The starting design was a 77-residue helical minibinder, modelled against the chemotaxis protein CheY from Magnetobacterium. It sat across a largely helical face of the target and reached over to a neighboring loop.

Target sequence: MIAEVDIGLLKKEVTVLCVEDELIIMESLRMVLRRRFDLIYMASNGEKGLELFKKHNIDIVITDIMMPVMSGIEMARNILELKPATPIIALSAINEGPLMKQVIDVGIKWHIIKPFSDEEFFSVIYEAAIEAYQRREQSTS

Starting binder: NDDDEPITSDDLSRIFSLLREMLREIMREGDFSADELVRKLMIKLKNHPKEYRKLRRLFSEEEIAQLMRVLVEQALQ

Backbone model:
């Protein structure tokens, strides 16, 4: 049985990139995320998200699928070419079901369908954060 | 209807739409500064206690005011 991960360690050690094109939603996400993670980057589209990913050591990525400029799927493809094991969490509307094959094919492992509760959101986020943290610990041993 | 039910992303979207409507009403009343608009919007929200309580489950009053400033600054552009 895997022991409980120290939440305080995830808060200090895991770096989050969150990509959301609607400003009020982005700010609300930033507010709830900053309670659980100290290291957060926000971007308003996939192109800016990818730029931040290249500049910083990002452990997990949270992104909408449908965004202007560069979609979440295209951004994820570029990210996974740079760092193949990066946990990426896709946020989708129910009517985006036809895109789910592309989401899976590009290598996105976590998926949250709108509408979702705060509890559902962070349950998935912590799973991804734990994987990123454990993978990083293995590679630094 | 009660405090035990989860607050969803749809709940937030509806509340933000309500806040935008309230803001439009305030702006029709006169030319106010951003600070005045946030204060007036907070007063209007507190007169809708169900929506206020939903936001307060996720956000402090100061955080709600910060979200209101985002809406106000978008409207003043």
């Amino acid at each position: 049985m895997i022991a409980e991960v120290d939440i305080g360690l995830l808060k200090k050690e895991v770096t989050v990139l969150c990509v959301e094109d609607e400003l009020i939603i982005m700010e609300s996400l930033r507010m709830v995320l900053r309670r659980r993670f100290d290291l957060i980057y926000m971007a308003s589209n996939g192109e800016k998200g990818l730029e931040l990913f290249k500049k910083h050591n990002i452990d997990i990525v949270i992104t909408d699928i449908m965004m202007p400029v560069m979609s979440g799927i295209e951004m994820a493809r570029n990210i996974l070419e740079l760092k193949p094991a990066t946990p990426i969490i896709a946020l989708s509307a129910i009517n985006e079901g036809p895109l789910m094959k592309q989401v899976i094919d590009v290598g996105i492992k976590w998926h949250i369908i709108k509408p979702f509760s705060d509890e559902e959101f962070f349950s998935v986020i912590y799973e991804a954060a734990i994987e990123a943290y454990q993978r990083r610990e293995q590679s630094t041993s | 209807n009660d405090d035990d039910e989860p607050i969803t992303s749809d709940d937030l979207s509806r509340i933000f739409s309500l806040l935008r409507e309230m803001l439009r009403e305030i702006m029709r009343e006169g030319d106010f500064s951003a600070d005045e608009l946030v204060r007036k919007l907070m007063i209007k929200l507190k007169n809708h206690p169900k929506e206020y309580r939903k936001l307060r489950r996720l956000f402090s009053e100061e955080e709600i005011a910060q979200l209101m400033r985002v809406l106000v600054e978008q409207a003043l552009q």

The binder's helix 4 lay along the target stretch from L23 to R35, with binder F59, in the preceding loop, tucked alongside. From helix 1, binder F16 met the same stretch, while S9 hydrogen-bonded to the backbone of target F116. All structures and outcomes here were computed, and no binding was measured. Each trial edited the best design so far, called the template.

## Trial 1: L58V

Binder L58, in helix 3, rested against target D118 and made a backbone hydrogen bond to R35. The short version for L58V: likely no change in binding. Valine lost the D118 contact but kept the hydrogen bond, which does not require a particular side chain. The template kept leucine.

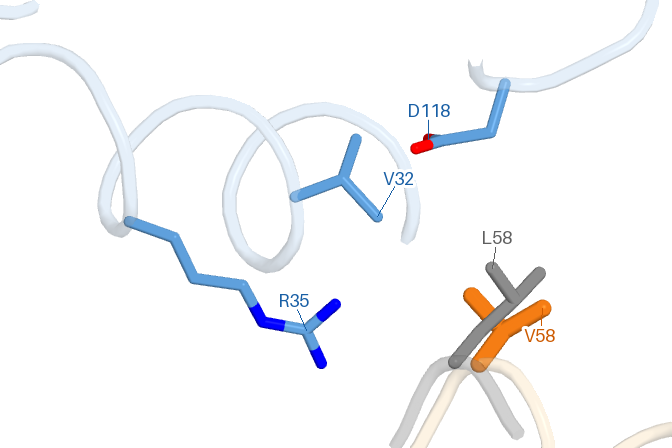
L58V near target V32, R35 and D118, with the old side chain in gray, the new one in orange and target residues in blue. Only one of the repeated predictions is pictured each time, with dashes for its possible hydrogen bonds; the text goes by what most predictions agree on, which may be fewer bonds.

## Trial 2: L67K

Binder L67 sat in helix 4, surrounded by target I24, E27, S28 and M31. In terms of binding, L67K presumably made the design far inferior to the template. The variant could not be placed reliably on the target. Burying a charge between I24 and M31 probably cost more than nearby E27 could repay.

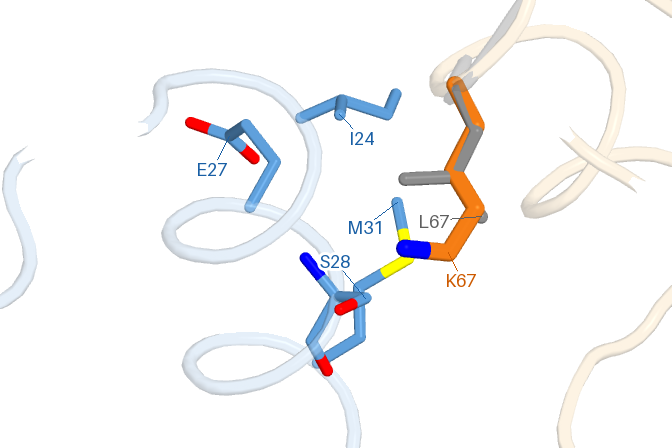
L67K laid onto the template's pose, with target I24, E27, S28 and M31.

## Trial 3: P6F and F16L

Binder P6, in the opening loop, grazed target S117, while F16 lay against I24, I25 and S28. Following P6F and F16L, the target was predicted to be bound less well than by the template. F6 gained contact with D118 and E119, but L16 reached only I24. Losing the broad aromatic ring may have hurt, though either edit could be responsible.

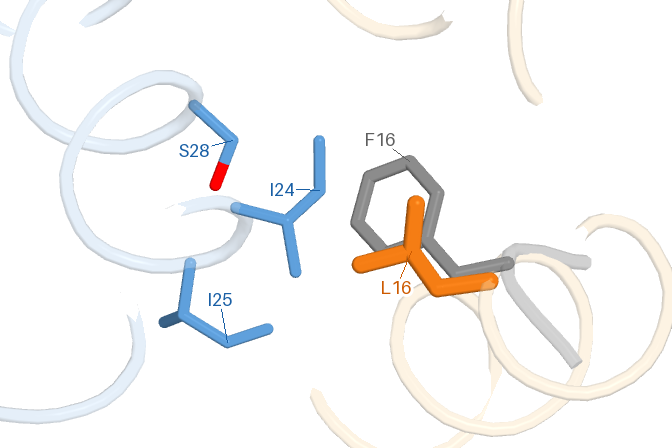
F16L beside target I24, I25 and S28.

## Trial 4: F16G

This edit removed the binder side chain that covered target I24, I25 and S28. Versus the template, F16G was expected to bind worse. Glycine only brushed I24. Binder S13 gained a hydrogen bond to target E22, but binder L67 lost touch with S28 and V70 with I24, suggesting that the ring also helped seat helix 4.

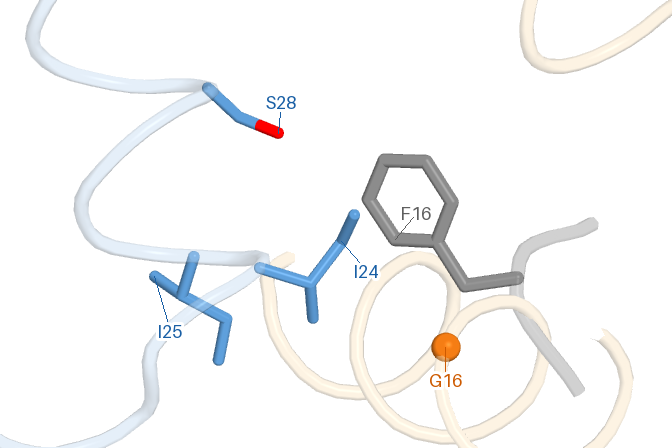
F16G beside target I24, I25 and S28.

## Trial 5: E63N

Binder E63, in helix 4, leaned on target M31 and formed salt bridges with R34 and R35. The short version for E63N: likely much worse binding. No dependable binding arrangement emerged. Asparagine is shorter and neutral, so it presumably could not replace glutamate's pairing with the positively charged arginines.

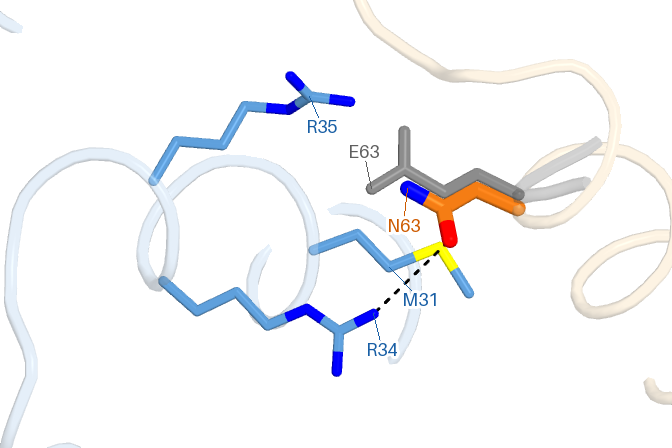
E63N with target M31, R34 and R35.

## Trial 6: L58N and E63Q

Binder L58 contacted target R35 and D118, and E63 contacted M31, R34 and R35. As a binder, the design with L58N and E63Q was presumably far inferior to the template. Its position on the target was uncertain. Glutamine has glutamate's length without its charge, which points toward the lost salt bridges, although L58N may have contributed.

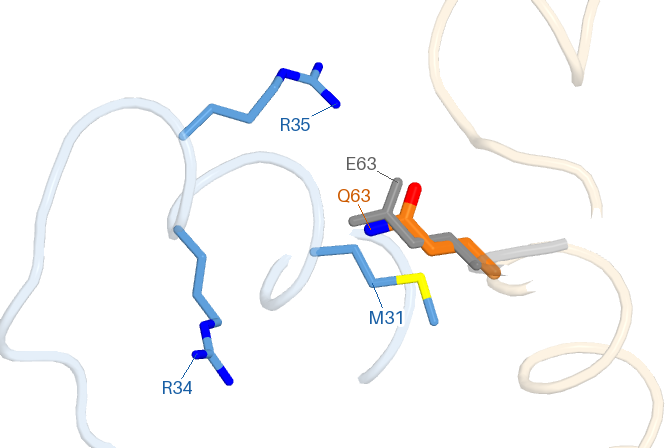
E63Q with target M31, R34 and R35.

## Trial 7: F59S and V70R

Binder F59 nestled against target S28, M31 and V32, and V70 against L23, I24 and E27. Following F59S and V70R, predicted binding was much weaker than the template's. The complex could not be modelled with confidence. Serine removed a large nonpolar surface and arginine brought bulk and charge to a mostly greasy spot, so either could have done the damage.

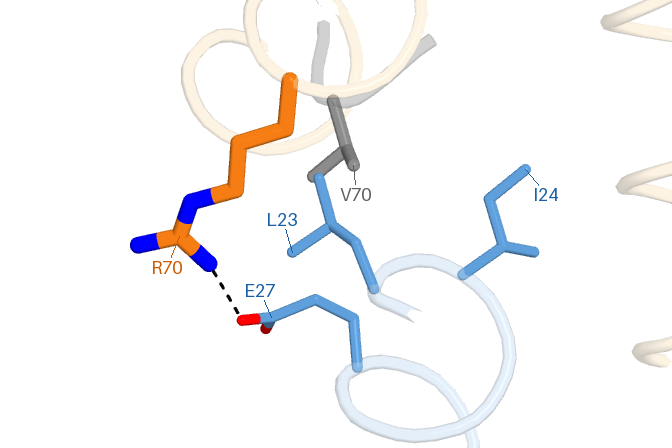
V70R with target L23, I24 and E27.

## Trial 8: E63V

Valine replaced the binder glutamate that touched target M31 and paired with R34 and R35. Versus the template, E63V was expected to bind far worse. The prediction found no convincing placement. A nonpolar side chain might suit methionine, but valine offers the arginines no charge and is also a relatively poor helix former.

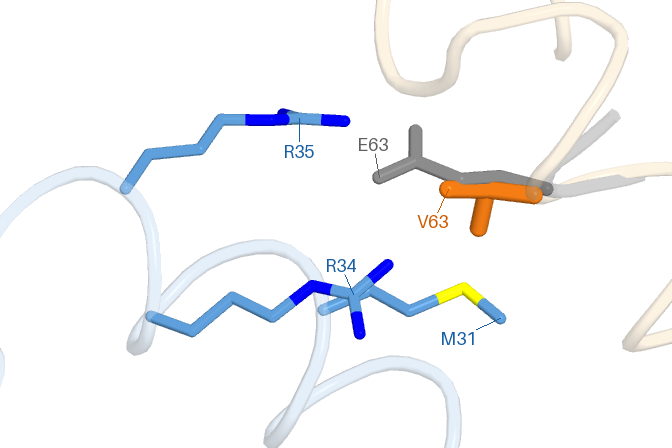
E63V laid onto the template's pose, with target M31, R34 and R35.

## Trial 9: E63G

Here the binder's E63 side chain, partner to target M31, R34 and R35, was removed altogether. The short version for E63G: likely a large loss of binding. Glycine kept only a faint contact with M31, and the salt bridges were gone. Since glycine cannot crowd anything, the trouble probably lay in the missing interactions, perhaps with a looser helix as well.

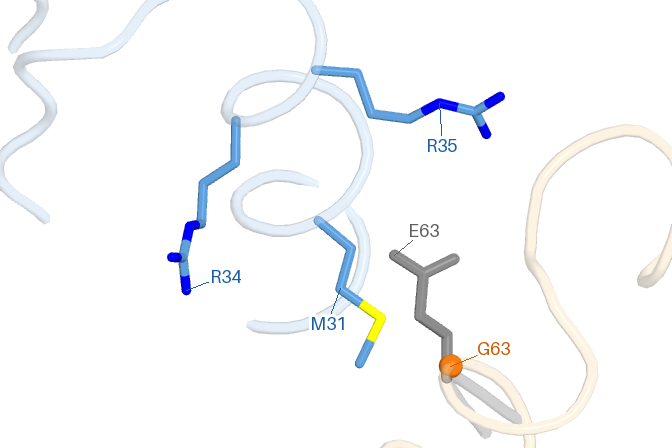
E63G with target M31, R34 and R35.

## Trial 10: E63P

Proline took the place of binder E63, again opposite target M31, R34 and R35. In binding terms, E63P presumably left the design far behind the template. It had no trustworthy position on the target. Proline can distort a helix, but the missing negative charge, common to every replacement tried here, was the simpler explanation.

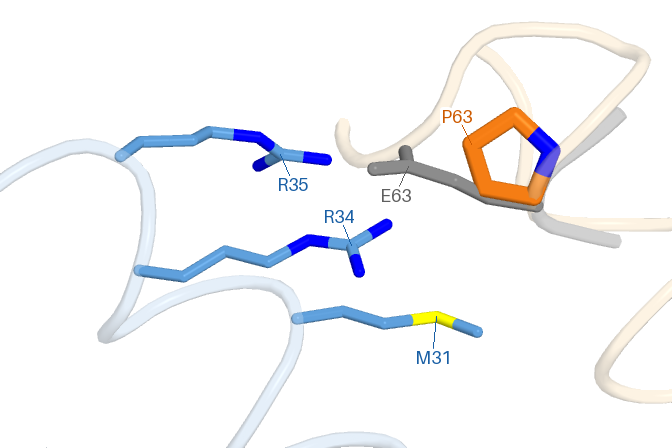
E63P laid onto the template's pose, with target M31, R34 and R35.

## Trial 11: F16L and R20K

In the binder's helix 1, F16 covered target I24, I25 and S28, while R20 lightly touched E22 and I24. Following F16L and R20K, the target was predicted to be held less well than by the template. K20 formed a salt bridge with E22, and L16 again reached only I24. The pattern implicated the lost ring, though F16L was never tried alone.

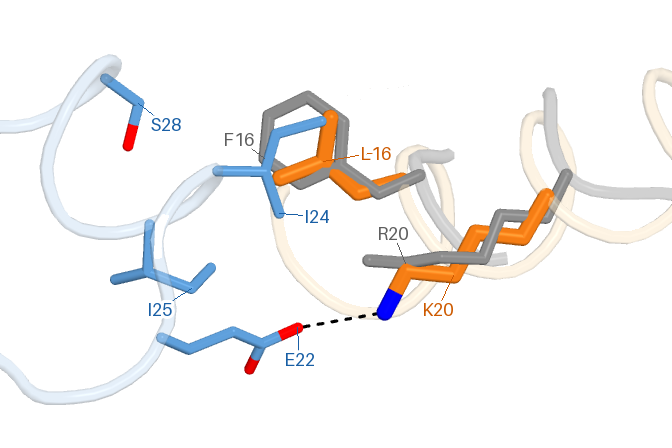
F16L and R20K with target E22, I24, I25 and S28.

## Trial 12: S60V and L67Q

Binder S60, in a loop, had no consistent target contact, whereas L67 sat among I24, E27, S28 and M31. Versus the template, S60V with L67Q was expected to bind about equally well. V60 skimmed R35, and Q67 stayed against I24 and M31 while hydrogen-bonding to S28. A neutral polar group with a partner may fit where lysine's charge did not, though S60V could have masked a cost. Neither edit was kept.

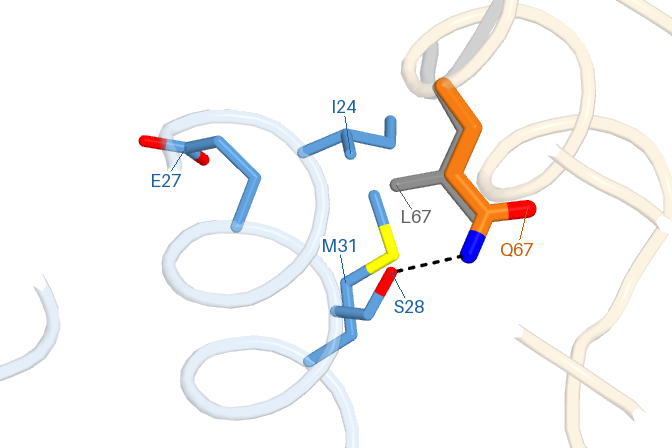
L67Q with target I24, E27, S28 and M31.

## Trial 13: I7V and M22L

Binder I7, in the opening loop, made glancing contact with target F116, S117 and D118, and binder M22, in helix 1, had no steady contact. The short version for I7V with M22L: likely better binding. V7 kept the same light touches and L22 stayed off the target, so the contacts did not explain the gain. Both edits entered the template.

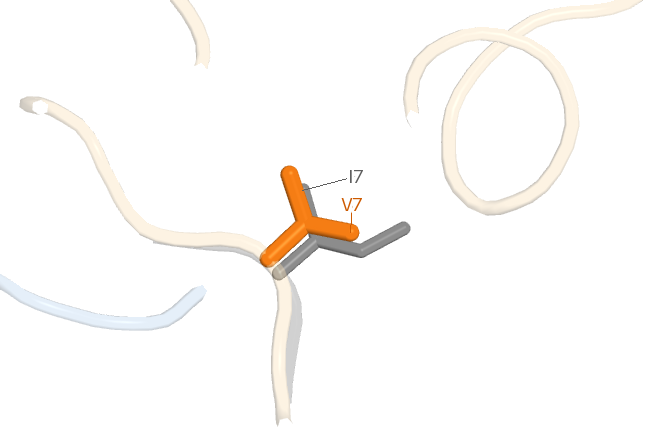
I7V, with no target residue close enough to be drawn.

## Trial 14: V7I and D10G

Binder V7 brushed target F116, S117 and D118, and D10, in helix 1, rested on P115. For binding, V7I with D10G presumably put the design on par with the template. I7 made the same glancing contacts, and G10 only grazed P115. Neither side chain seemed critical, which hinted that M22L mattered in the previous trial without isolating it. The template stayed as it was.

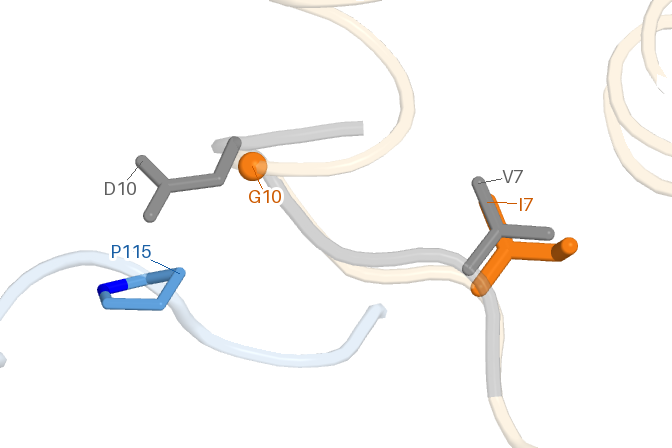
V7I and D10G, with target P115.

## Trial 15: F59I

Binder F59 laid its ring against target S28, M31 and V32. Following F59I, predicted binding fell far below the template's. The variant had no well-defined place on the target. Isoleucine is nonpolar too, but smaller and branched near the backbone, so this site probably needed phenylalanine's shape as well as its greasiness.

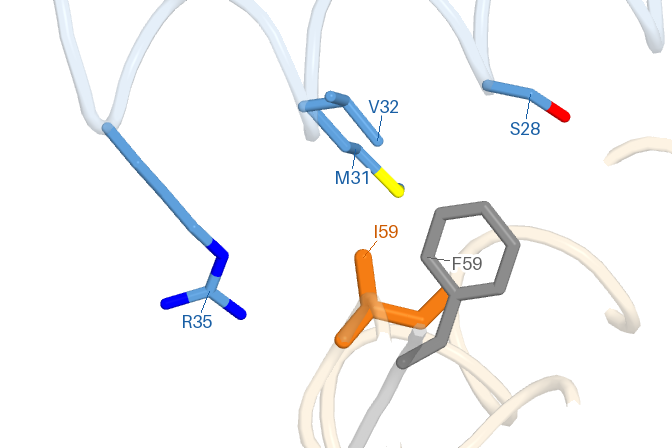
F59I with target S28, M31, V32 and R35.

## Trial 16: F59Y

This edit added a hydroxyl to the binder ring that met target S28, M31 and V32. Versus the template, F59Y was expected to bind much worse. Again, no reliable complex was predicted. The hydroxyl may have lacked room or a hydrogen-bond partner, which, together with the isoleucine result, suggested a closely fitted nonpolar site.

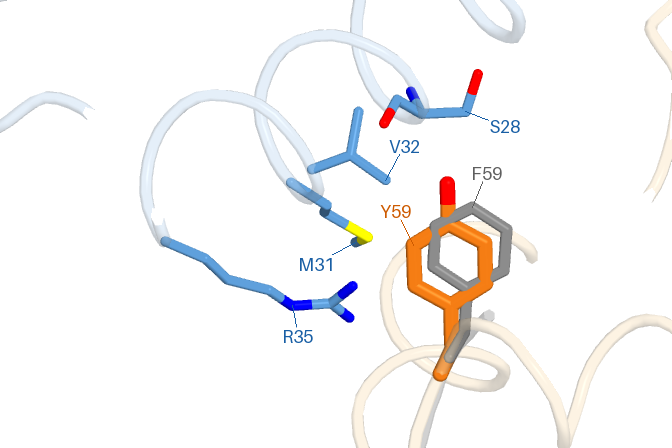
F59Y laid onto the template's pose, with target S28, M31, V32 and R35.

## Trial 17: L67K

Binder L67 still lay among target I24, E27, S28 and M31 when lysine was tried on the template carrying V7 and L22. The short version for L67K: likely far worse binding. As in trial 2, the binder could not be confidently positioned, consistent with a charge being unwelcome in this enclosed spot.

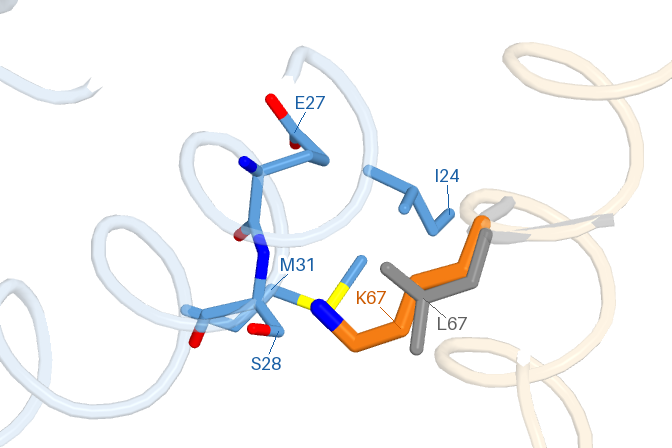
L67K laid onto the template's pose, with target I24, E27, S28 and M31.

## Trial 18: D10G and E63K

In this template, binder D10 rested on target P115, and E63 touched M31 and formed a salt bridge with R35. D10G with E63K presumably made for a far poorer binder than the template. Its placement was unresolved. D10G had appeared tolerable in trial 14, so the likelier cause was E63K, which set a positive charge opposite the target's arginine.

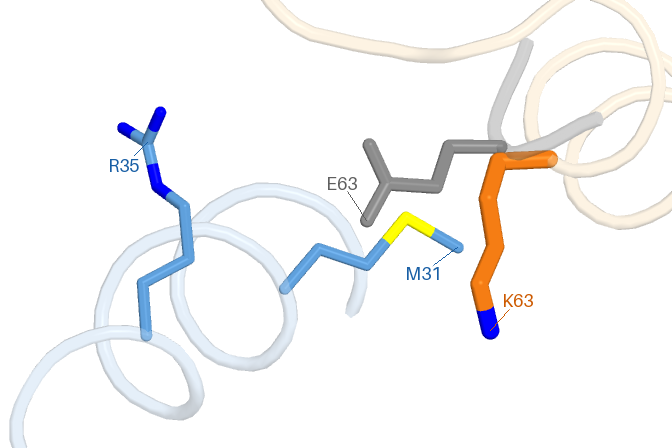
E63K with target M31 and R35.

## Trial 19: F16Y

Binder F16 lay across target I24, I25 and S28. Following F16Y, the target was predicted to be bound better than by the template. Tyrosine gave up the I25 contact but stayed against I24 and hydrogen-bonded to S28. It probably helped by keeping the aromatic bulk that leucine and glycine lacked while adding a polar contact. The edit was kept.

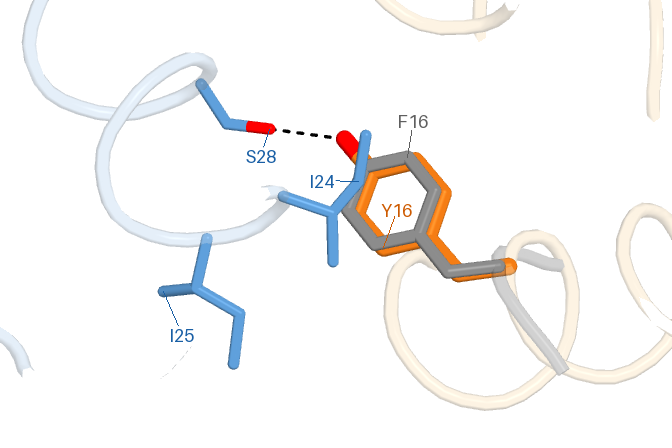
F16Y beside target I24, I25 and S28.

## The final design and the target's preferences

The best design overall carried I7V, F16Y and M22L. It was predicted to bind far better than the starting design, with a confidently modelled interface that also included a salt bridge from binder R20 to target E22.

Final binder: NDDDEPVTSDDLSRIYSLLRELLREIMREGDFSADELVRKLMIKLKNHPKEYRKLRRLFSEEEIAQLMRVLVEQALQ

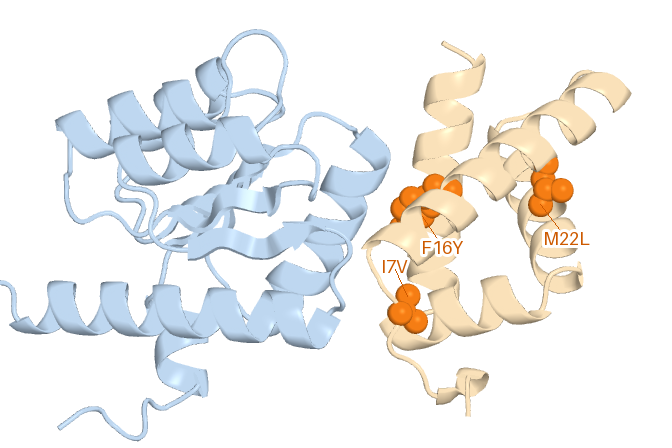
The final complex, with the target in pale blue, the binder in pale orange and the side chains that differ from the start as orange spheres.

The predictions favored a binder that covered the target's nonpolar strip of L23, I24, M31 and V32 while pairing with the polar groups around it. Binder position 59 needed phenylalanine against S28, M31 and V32, and even isoleucine or tyrosine fared badly. Position 63 needed glutamate facing R34 and R35, although aspartate went untested. Position 16 preferred a large aromatic side chain over I24, best of all a tyrosine that could hydrogen-bond to S28.

Binder position 67 suited leucine and appeared to accept glutamine. V70, L71 and Q74 completed the cover over target L23 and I24, and S9 held the backbone of F116, but none was edited on its own. Positions 7, 10 and 58 looked more forgiving. Above all, the predictions argued against removing the negative charge at 63, reshaping the ring at 59, shrinking the side chain at 16 or burying a lysine at 67.